# Reading the interface between a minibinder and ubiquitin-like protein 4A

The target was ubiquitin-like protein 4A from a jawed vertebrate.

Target sequence: MQLTVKALKGKEAHIQVSEGDTVLAVKRLVEEKLQVPVSQQRLLFRGKSLADEHCLSHYSIGPGSRLNLMVKDQVAPEGHSGNNTAWKSLSVILRKHFSPADAERVLEYVQKDYERSLSLLSLDDIERLATRILHPQYSEAADLGFLD

The binder was a 76-residue minibinder with three helices.

Starting design: SSDDESERRRRRRILRVVIIAARTGVRVIRRFGPRDPDEFAEDLFDFFVLLGGIDPDDYEEALRLFLKAYRILKAQ

Predicted structure:
């Protein structure tokens, strides 16, 4: 079965595995494809960290599943010093999801929306919005909306 | 204490990234209609993680909060 392993900055690797393979075996394939040492890898599926000793079937990982890769021990760039590199990664991302013309329009929209968000949202505003969205009562109501 | 203030600052950074990414993601989806909205939203989240300077050790928490916020905002 094929899995997609998505790293930051829009990089992806497609790997061939079996559902009986361990997470460690997947990390070794990722090391080969993305040149990230196994010891520095953290793999997530649907926001949950995957333990090396478990098989992919333990996590219900099936064909076409998407995993997130985080690289441990890399220092995250500071906002100002990393801005140019981050914005370049957005251009790569947008070309995956939109036509070239729409990608340019989306890029401009995101830039304006981000600058406006920084100017309008105080730290207290962020905490209030987060509390409202992540409040147990609000979150439980949203979850109960899926009665499948 | 200064340790409490540091933790509060860390959490505020995470929440800022989460809220902006989820809100901007839903707005772009509604206005421009990407082919795979959920895949786009997660890619956009990763961009905001880079832009906001989220520590790799905090990524799992940030992603979990983002998926929750995104699902809620999408339903509105």
């Amino acid at each position: 079965m094929q899995l997609t392993v998505k790293a930051l900055k829009g990089k992806e690797a497609h790997i061939q595995v079996s559902e009986g393979d361990t997470v460690l075996a997947v990390k070794r394939l990722v090391e080969e494809k993305l040149q990230v040492p196994v010891s520095q890898q953290r793999l997530l599926f649907r926001g949950k960290s995957l333990a090396d000793e478990h098989c992919l079937s333990h996590y219900s990982i099936g064909p076409g599943s998407r995993l997130n890769l985080m690289v441990k021990d890399q220092v995250a760039p500071e906002g100002h010093s990393g801005n140019n590199t981050a914005w370049k990664s957005l251009s790569v991302i947008l070309r995956k999801h939109f036509s070239p013309a729409d990608a340019e329009r989306v890029l401009e929209y995101v830039q304006k929306d981000y600058e406006r968000s920084l100017s309008l949202l105080s730290l207290d505003d962020i905490e209030r919005l987060a509390t409202r969205i992540l409040h147990p009562q609000y979150s439980e109501a949203a979850d109960l909306g899926f009665l499948d | 204490s200064s340790d409490d203030e540091s933790e509060r600052r860390r959490r505020r950074r995470i929440l800022r990234v989460v809220i902006i990414a989820a809100r901007t993601g839903v707005r772009v989806i509604r206005r421009f209609g990407p082919r795979d909205p959920d895949e786009f939203a997660e890619d956009l989240f990763d961009f905001f993680v880079l832009l906001g300077g989220i520590d790799p050790d905090d990524y799992e928490e940030a992603l979990r909060l983002f998926l929750k916020a995104y699902r809620i905002l999408k339903a509105q």

The site spanned two surfaces of the target. Its helices offered nonpolar and aromatic residues, including Trp87, Phe98, Tyr109 and Ile133, while its strands presented Lys6, Leu8, Leu44, Arg66 and Met70. All structures and binding outcomes here came from computation, not measurement.

Each design was compared with the parent sequence, the best one so far. Mutations always refer to the binder, and their contact partners to the target.

## Design 1: arginine 31 to lysine, tyrosine 59 to phenylalanine

Arg31, in the binder's first helix, touched target Tyr109, and Tyr59, in the third, touched Leu44 and Met70. The pair was predicted to preserve affinity. Lys31 still reached Tyr109, and Phe59 met Asn68 and Met70, suggesting that the hydroxyl was dispensable. The parent stayed.

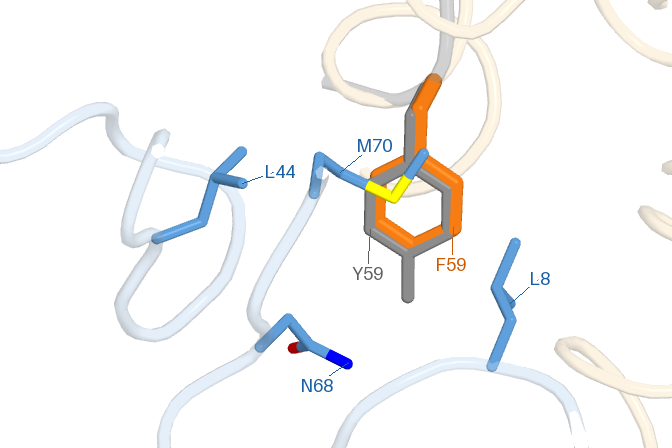
Tyrosine 59 to phenylalanine, with the old side chain gray, the new one orange, and target Leu8, Leu44, Asn68 and Met70 blue. Here and below, any dashes link polar atoms that lie close in one sampled model; the text goes by what most predictions agree on, which may be fewer bonds.

## Design 2: glutamate 39 to aspartate, aspartate 46 to phenylalanine

In the second helix, Glu39 formed a salt bridge with target Arg66, and Asp46 with Lys6. The model expected binding to hold. Asp39 paired with both partners, while Phe46 lay against Leu8, Asn68 and Met70. Gains may have offset losses, since binder Asp43 lost its bridge to Arg66. Neither mutation was kept.

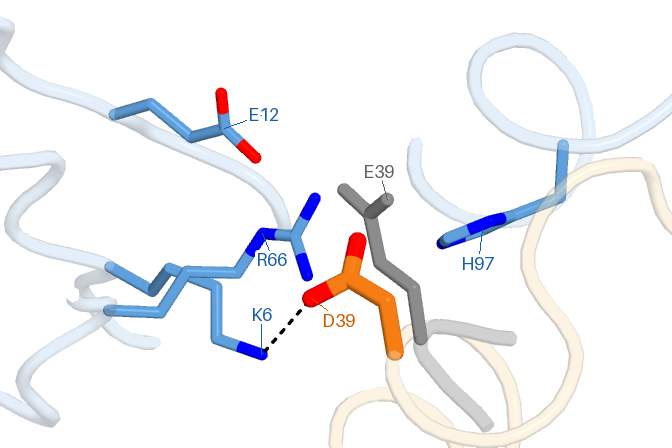
Glutamate 39 to aspartate near target Lys6, Glu12, Arg66 and His97.

## Design 3: arginine 12 to histidine, glutamine 76 to methionine

First-helix Arg12 touched target Leu123 and paired with Glu127; terminal Gln76 had no steady partner. Predicted binding was unchanged, and the parent stayed. His12 hydrogen-bonded to Glu127, perhaps an adequate substitute for the salt bridge, and Met76 remained off the interface.

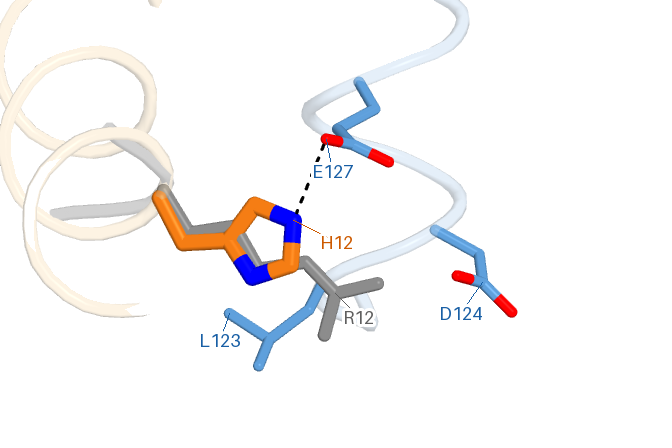
Arginine 12 to histidine near target Leu123, Asp124 and Glu127.

## Design 4: isoleucine 72 to arginine

Ile72, late in the third helix, rested against target Ile133. The mutation was predicted to enhance affinity. Arg72 kept that contact and added hydrogen bonds to the backbone of Ile133 and Leu134. Carbonyls at the end of a helix often lack partners, so a long, positive hydrogen-bond donor probably suited this spot. This design became the parent sequence.

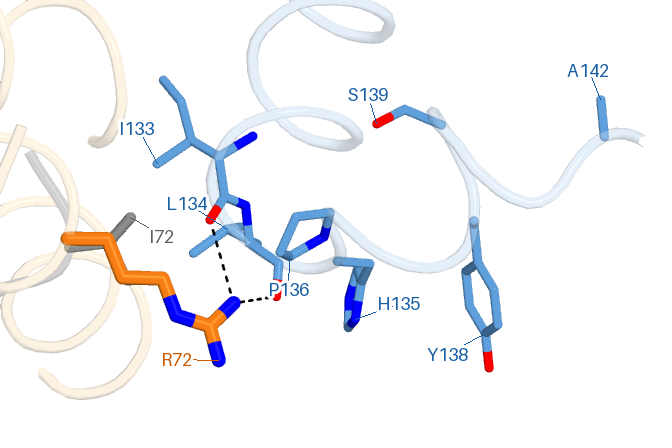
Isoleucine 72 to arginine near target Ile133, Leu134, His135 and Pro136.

## Design 5: arginine 8 to lysine, arginine 27 to proline

In the first helix, Arg8 had no steady partner, whereas Arg27 touched target Tyr109 and paired with Asp113. The model expected binding to hold. Lys8 stayed free, and Pro27 lost the bridge and only grazed Tyr109. Proline also tends to disrupt helices, so the contacts did not explain this tolerance. The parent stayed.

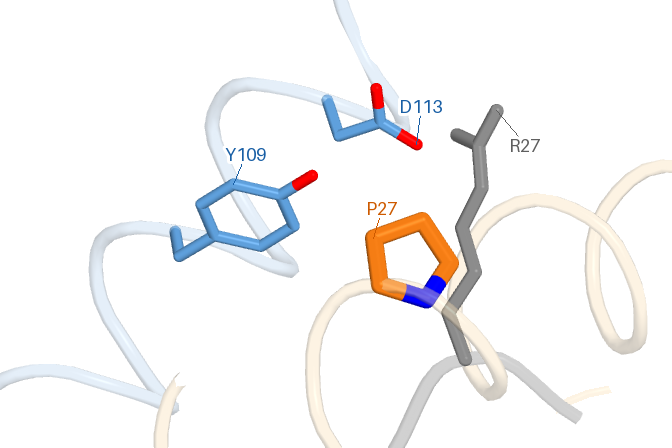
Arginine 27 to proline near target Tyr109 and Asp113.

## Design 6: isoleucine 20 to valine, arginine 35 to glycine

First-helix Ile20 touched target Tyr114 and Ser117. Arg35, in the following loop, lay against His97 and Phe98 and hydrogen-bonded to the Lys96 backbone. Predicted binding weakened, and the pair was dropped. Val20 scarcely reached its partners, and Gly35 only brushed His97. Either loss of bulk could have been responsible.

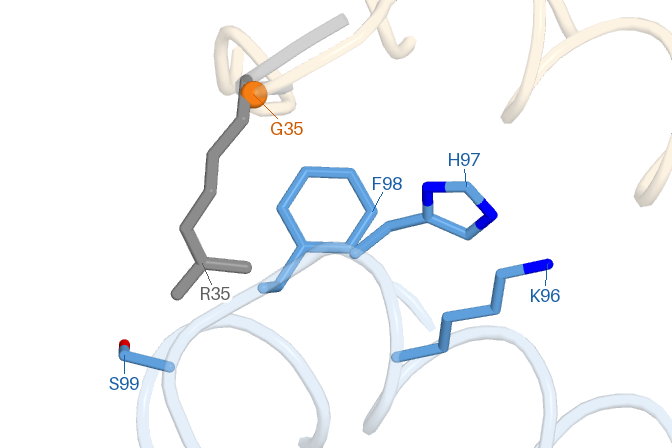
Arginine 35 to glycine near target Lys96, His97 and Phe98.

## Design 7: lysine 68 to tyrosine

Third-helix Lys68 touched target Leu134 and hydrogen-bonded to its backbone. The mutation was predicted to reduce affinity and was discarded. Tyr68 kept the contact but not the bond, suggesting that this helix end preferred a flexible, positive donor to a ring.

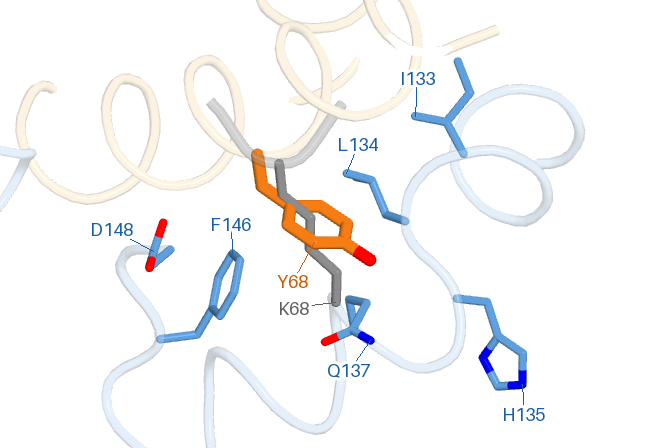
Lysine 68 to tyrosine near target Ile133, Leu134 and His135.

## Design 8: isoleucine 19 to valine, phenylalanine 48 to tyrosine

First-helix Ile19 met target Ile126, Leu129 and Ala130, and second-helix Phe48 met Val110 and Tyr114. The model expected binding to fall. Val19 exchanged Ile126 for Ile133, and Tyr48 lost Val110. A smaller side chain or an added hydroxyl may have fitted these nonpolar patches poorly, but the effects could not be separated. Both were dropped.

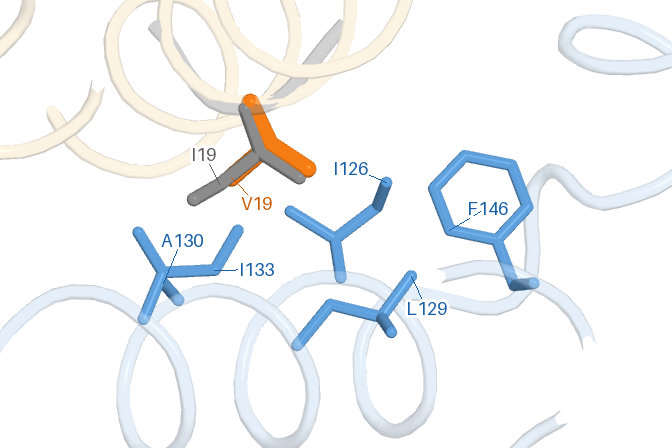
Isoleucine 19 to valine near target Ile126, Leu129, Ala130 and Ile133.

## Design 9: arginine 23 to leucine, arginine 72 to lysine

First-helix Arg23 touched target Leu129, and Arg72 bonded to the backbone of Ile133 and Leu134. Predicted binding was unchanged, so the parent stayed. Leu23 made little contact, and Lys72 lay against Ile133 and Pro136 without the hydrogen bonds. Positive charge and reach may therefore have mattered more at position 72 than those particular bonds.

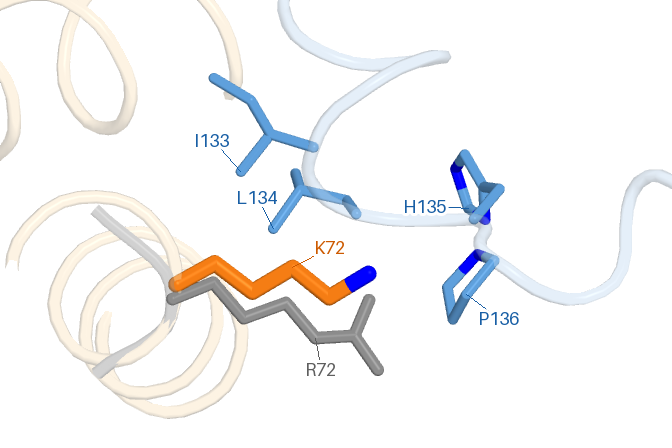
Arginine 72 to lysine near target Ile133, Leu134 and Pro136.

## Design 10: arginine 27 to lysine

Arg27 touched target Tyr109 and paired with Asp113. The mutation was predicted to preserve affinity and was not adopted. Lys27 reproduced both interactions, although the earlier proline suggested that neither was essential.

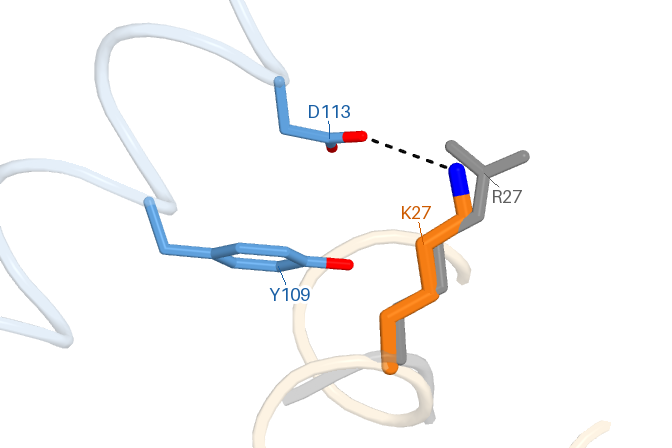
Arginine 27 to lysine near target Tyr109 and Asp113.

## Design 11: aspartate 43 to phenylalanine

Second-helix Asp43 paired with target Lys6 and Lys96, hydrogen-bonded to His97 and touched Ile93. The model expected binding to hold. Phe43 lay among Lys6, Glu12, Ile93 and His97, where contact with the ring may have compensated for the lost polar bonds. The parent stayed.

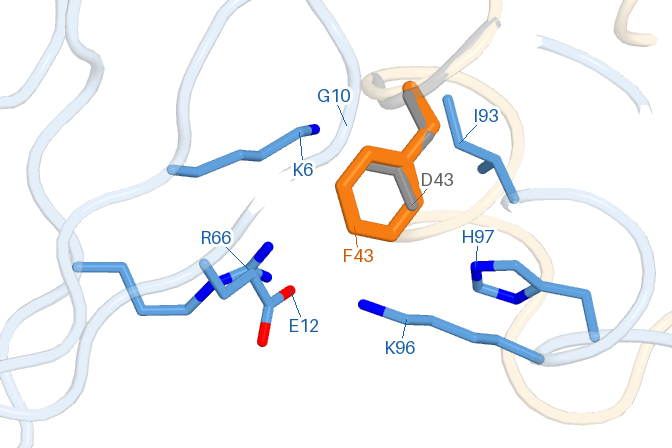
Aspartate 43 to phenylalanine near target Lys6, Glu12, Ile93, Lys96 and His97.

## Design 12: isoleucine 20 to lysine, valine 28 to lysine

Ile20 touched target Tyr114 and Ser117, while Val28, further along the first helix, nestled against Phe98, Val106 and Tyr109. Predicted binding weakened. Lys20 kept only Ser117, and Lys28 left Phe98 and Val106, touching Tyr109 and Val110 and pairing with Asp113. Placing charges on a largely nonpolar face probably cost more than the bridge returned. Both were dropped.

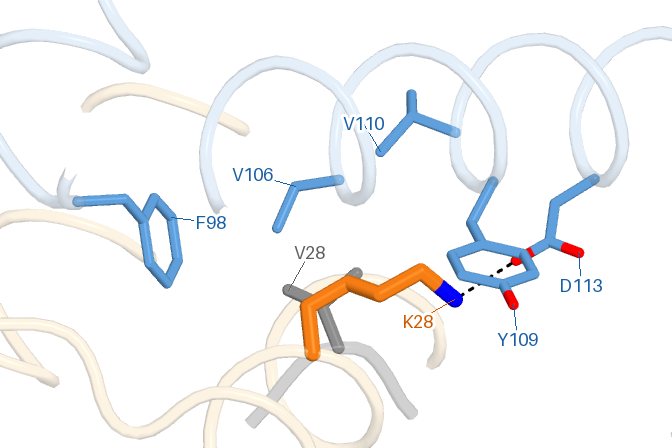
Valine 28 to lysine near target Phe98, Val106, Tyr109, Val110 and Asp113.

## Design 13: leucine 15 to phenylalanine, proline 34 to phenylalanine

First-helix Leu15 touched target Ala130, and loop residue Pro34 touched Phe98. The pair was predicted to reduce affinity and was discarded. Phe15 added Leu134 and Phe34 added His97, but binder Val28, Arg35 and Phe48 each lost an interaction. Extra bulk, or losing proline's rigidity, may have disturbed the fit.

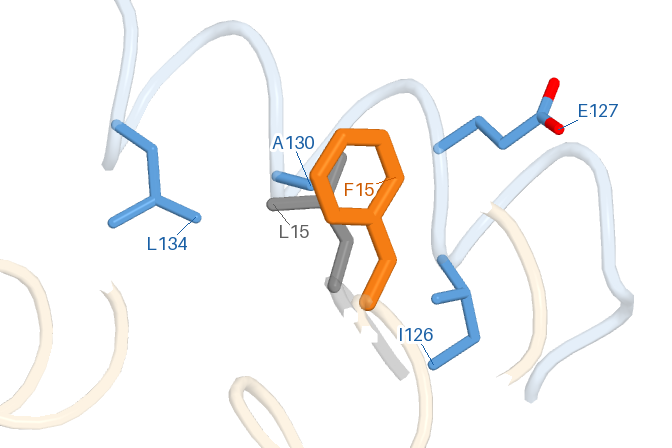
Leucine 15 to phenylalanine near target Ala130 and Leu134.

## Design 14: arginine 35 to tryptophan

Arg35 touched target His97 and Phe98 and bonded to the Lys96 backbone. The model expected binding to hold. Trp35 instead made a backbone-to-backbone hydrogen bond with His97, so this loop apparently did not require arginine. The parent stayed.

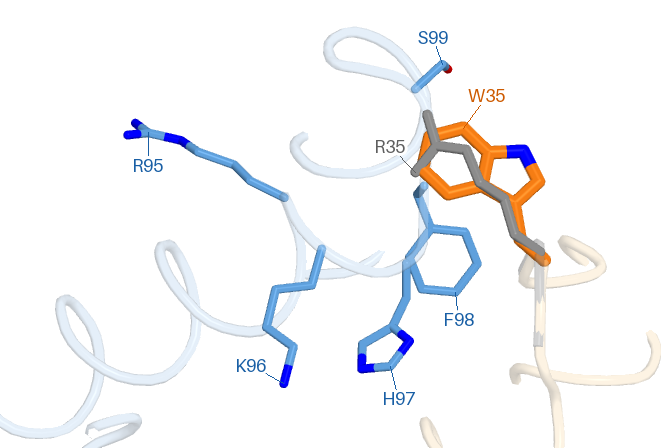
Arginine 35 to tryptophan near target Lys96, His97 and Phe98.

## Design 15: arginine 23 to leucine

Arg23, which touched target Leu129, was now mutated alone. Predicted binding was unchanged, and the parent stayed. Leu23 again only grazed Leu129, suggesting that removing the charge achieved little without a new contact.

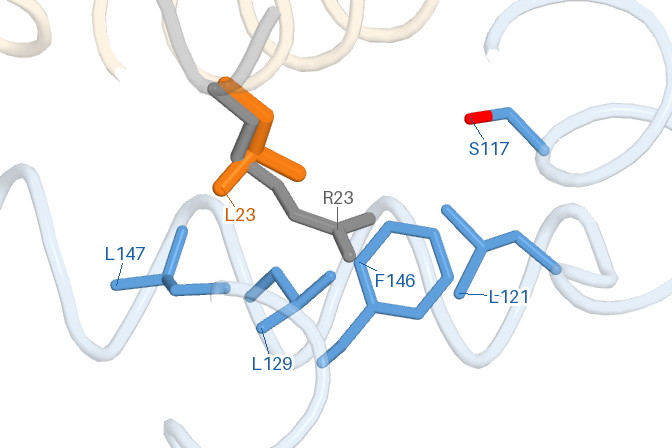
Arginine 23 to leucine near target Leu129, Phe146 and Leu147.

## Design 16: valine 28 to alanine, aspartate 43 to glutamate

Val28 touched target Phe98, Val106 and Tyr109, and Asp43 bonded with Lys6, Lys96 and His97. The pair was predicted to preserve affinity and was not kept. Ala28 retained only Tyr109, and Glu43 kept the bonds to Lys96 and His97. Lost contact at position 28 thus seemed an incomplete explanation for design 12, pointing toward charge or position 20.

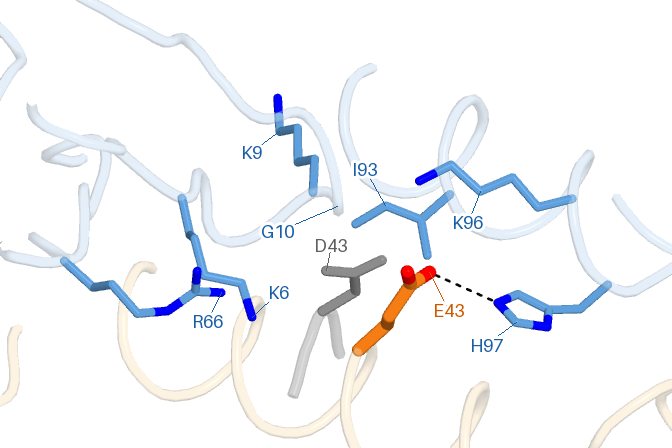
Aspartate 43 to glutamate near target Lys6, Ile93, Lys96 and His97.

## Design 17: leucine 50 to histidine

Leu50, late in the second helix, touched target Lys9. The model expected binding to hold. His50 reached Leu8 as well, apparently too modest an addition to matter, and the parent stayed.

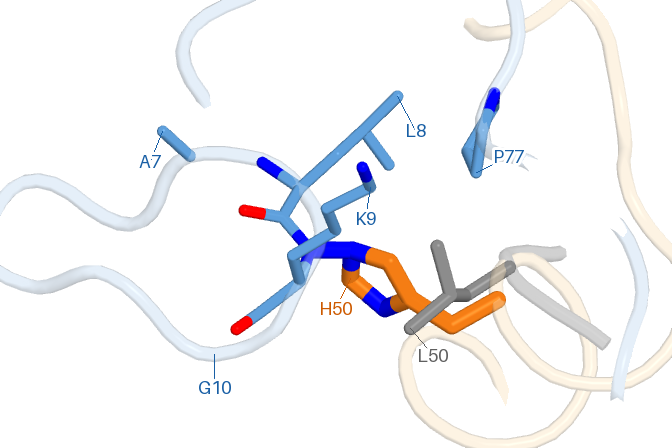
Leucine 50 to histidine near target Leu8, Lys9 and Pro77.

## Design 18: arginine 23 to isoleucine, leucine 50 to tyrosine

Arg23 touched target Leu129, and Leu50 touched Lys9. Predicted binding improved. Ile23 met Leu147 near the target's C-terminus, while Tyr50 spanned Lys9, Ala76, Pro77 and Ala86. Both plausibly covered nonpolar surface that leucine at 23 and histidine at 50 had missed, but neither mutation was tested alone. Both entered the parent sequence.

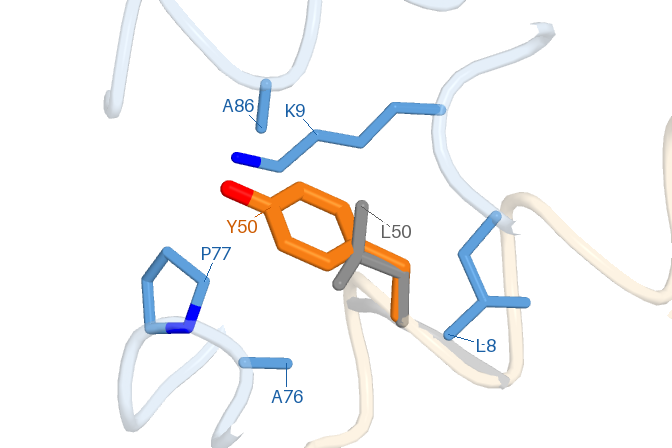
Leucine 50 to tyrosine near target Lys9, Ala76, Pro77 and Ala86.

## Design 19: arginine 72 to aspartate

In this parent, Arg72 hydrogen-bonded to the backbone of target Leu134. The mutation was predicted to reduce affinity and was discarded. Asp72 hardly reached Ile133 or Leu134. A short, negative side chain probably suited those carbonyls poorly, consistent with the results for arginine and lysine.

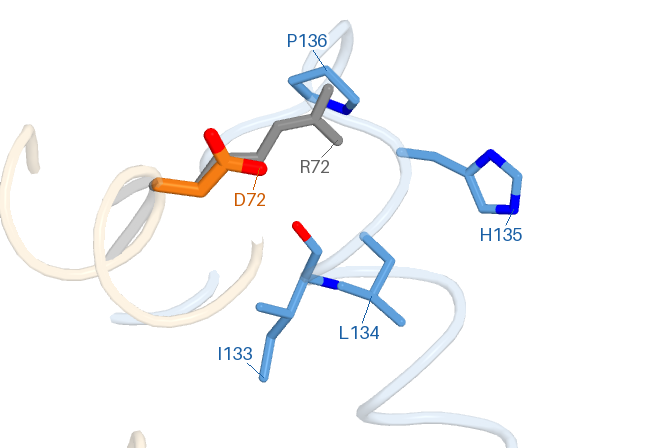
Arginine 72 to aspartate near target Ile133, Leu134 and Pro136.

## The resulting sequence

Design 18 was the best overall, carrying arginine 23 to isoleucine, leucine 50 to tyrosine and isoleucine 72 to arginine. It was predicted to bind far better than the starting design, with a confidently modelled interface.

Final design: SSDDESERRRRRRILRVVIIAAITGVRVIRRFGPRDPDEFAEDLFDFFVYLGGIDPDDYEEALRLFLKAYRRLKAQ

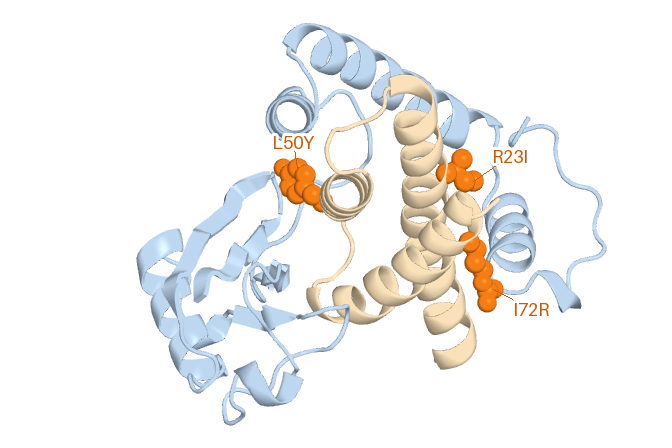
The final complex, with the target pale blue, the binder pale orange, and side chains that differ from the start as orange spheres.

## What this target wants from a binder

The predictions favored a broad nonpolar face. Binder Leu15, Ile19 and Ile20 followed the target from Ser117 to Ile133; Val28, Phe32, Pro34 and Phe40 surrounded Phe98; and Phe47, Phe48 and Leu51 covered Trp87 and Tyr114. Several of these were never mutated, so their importance rested on contacts alone. Isoleucine at 23 with tyrosine at 50 extended this face.

The clearest single preference was for long, positive side chains at binder positions 68 and 72, beside the backbone of target Ile133 and Leu134. Charged positions 12, 27, 39, 43 and 46 were more forgiving, and individual salt bridges often appeared replaceable.

The predictions argued against aspartate at 72 and tyrosine at 68. They also disfavored four combinations whose members were never separated: Val20 with Gly35, Val19 with Tyr48, Lys20 with Lys28, and Phe15 with Phe34. Overall, they favored keeping the central nonpolar side chains near their original size and free of charge, while extending contact at the edges.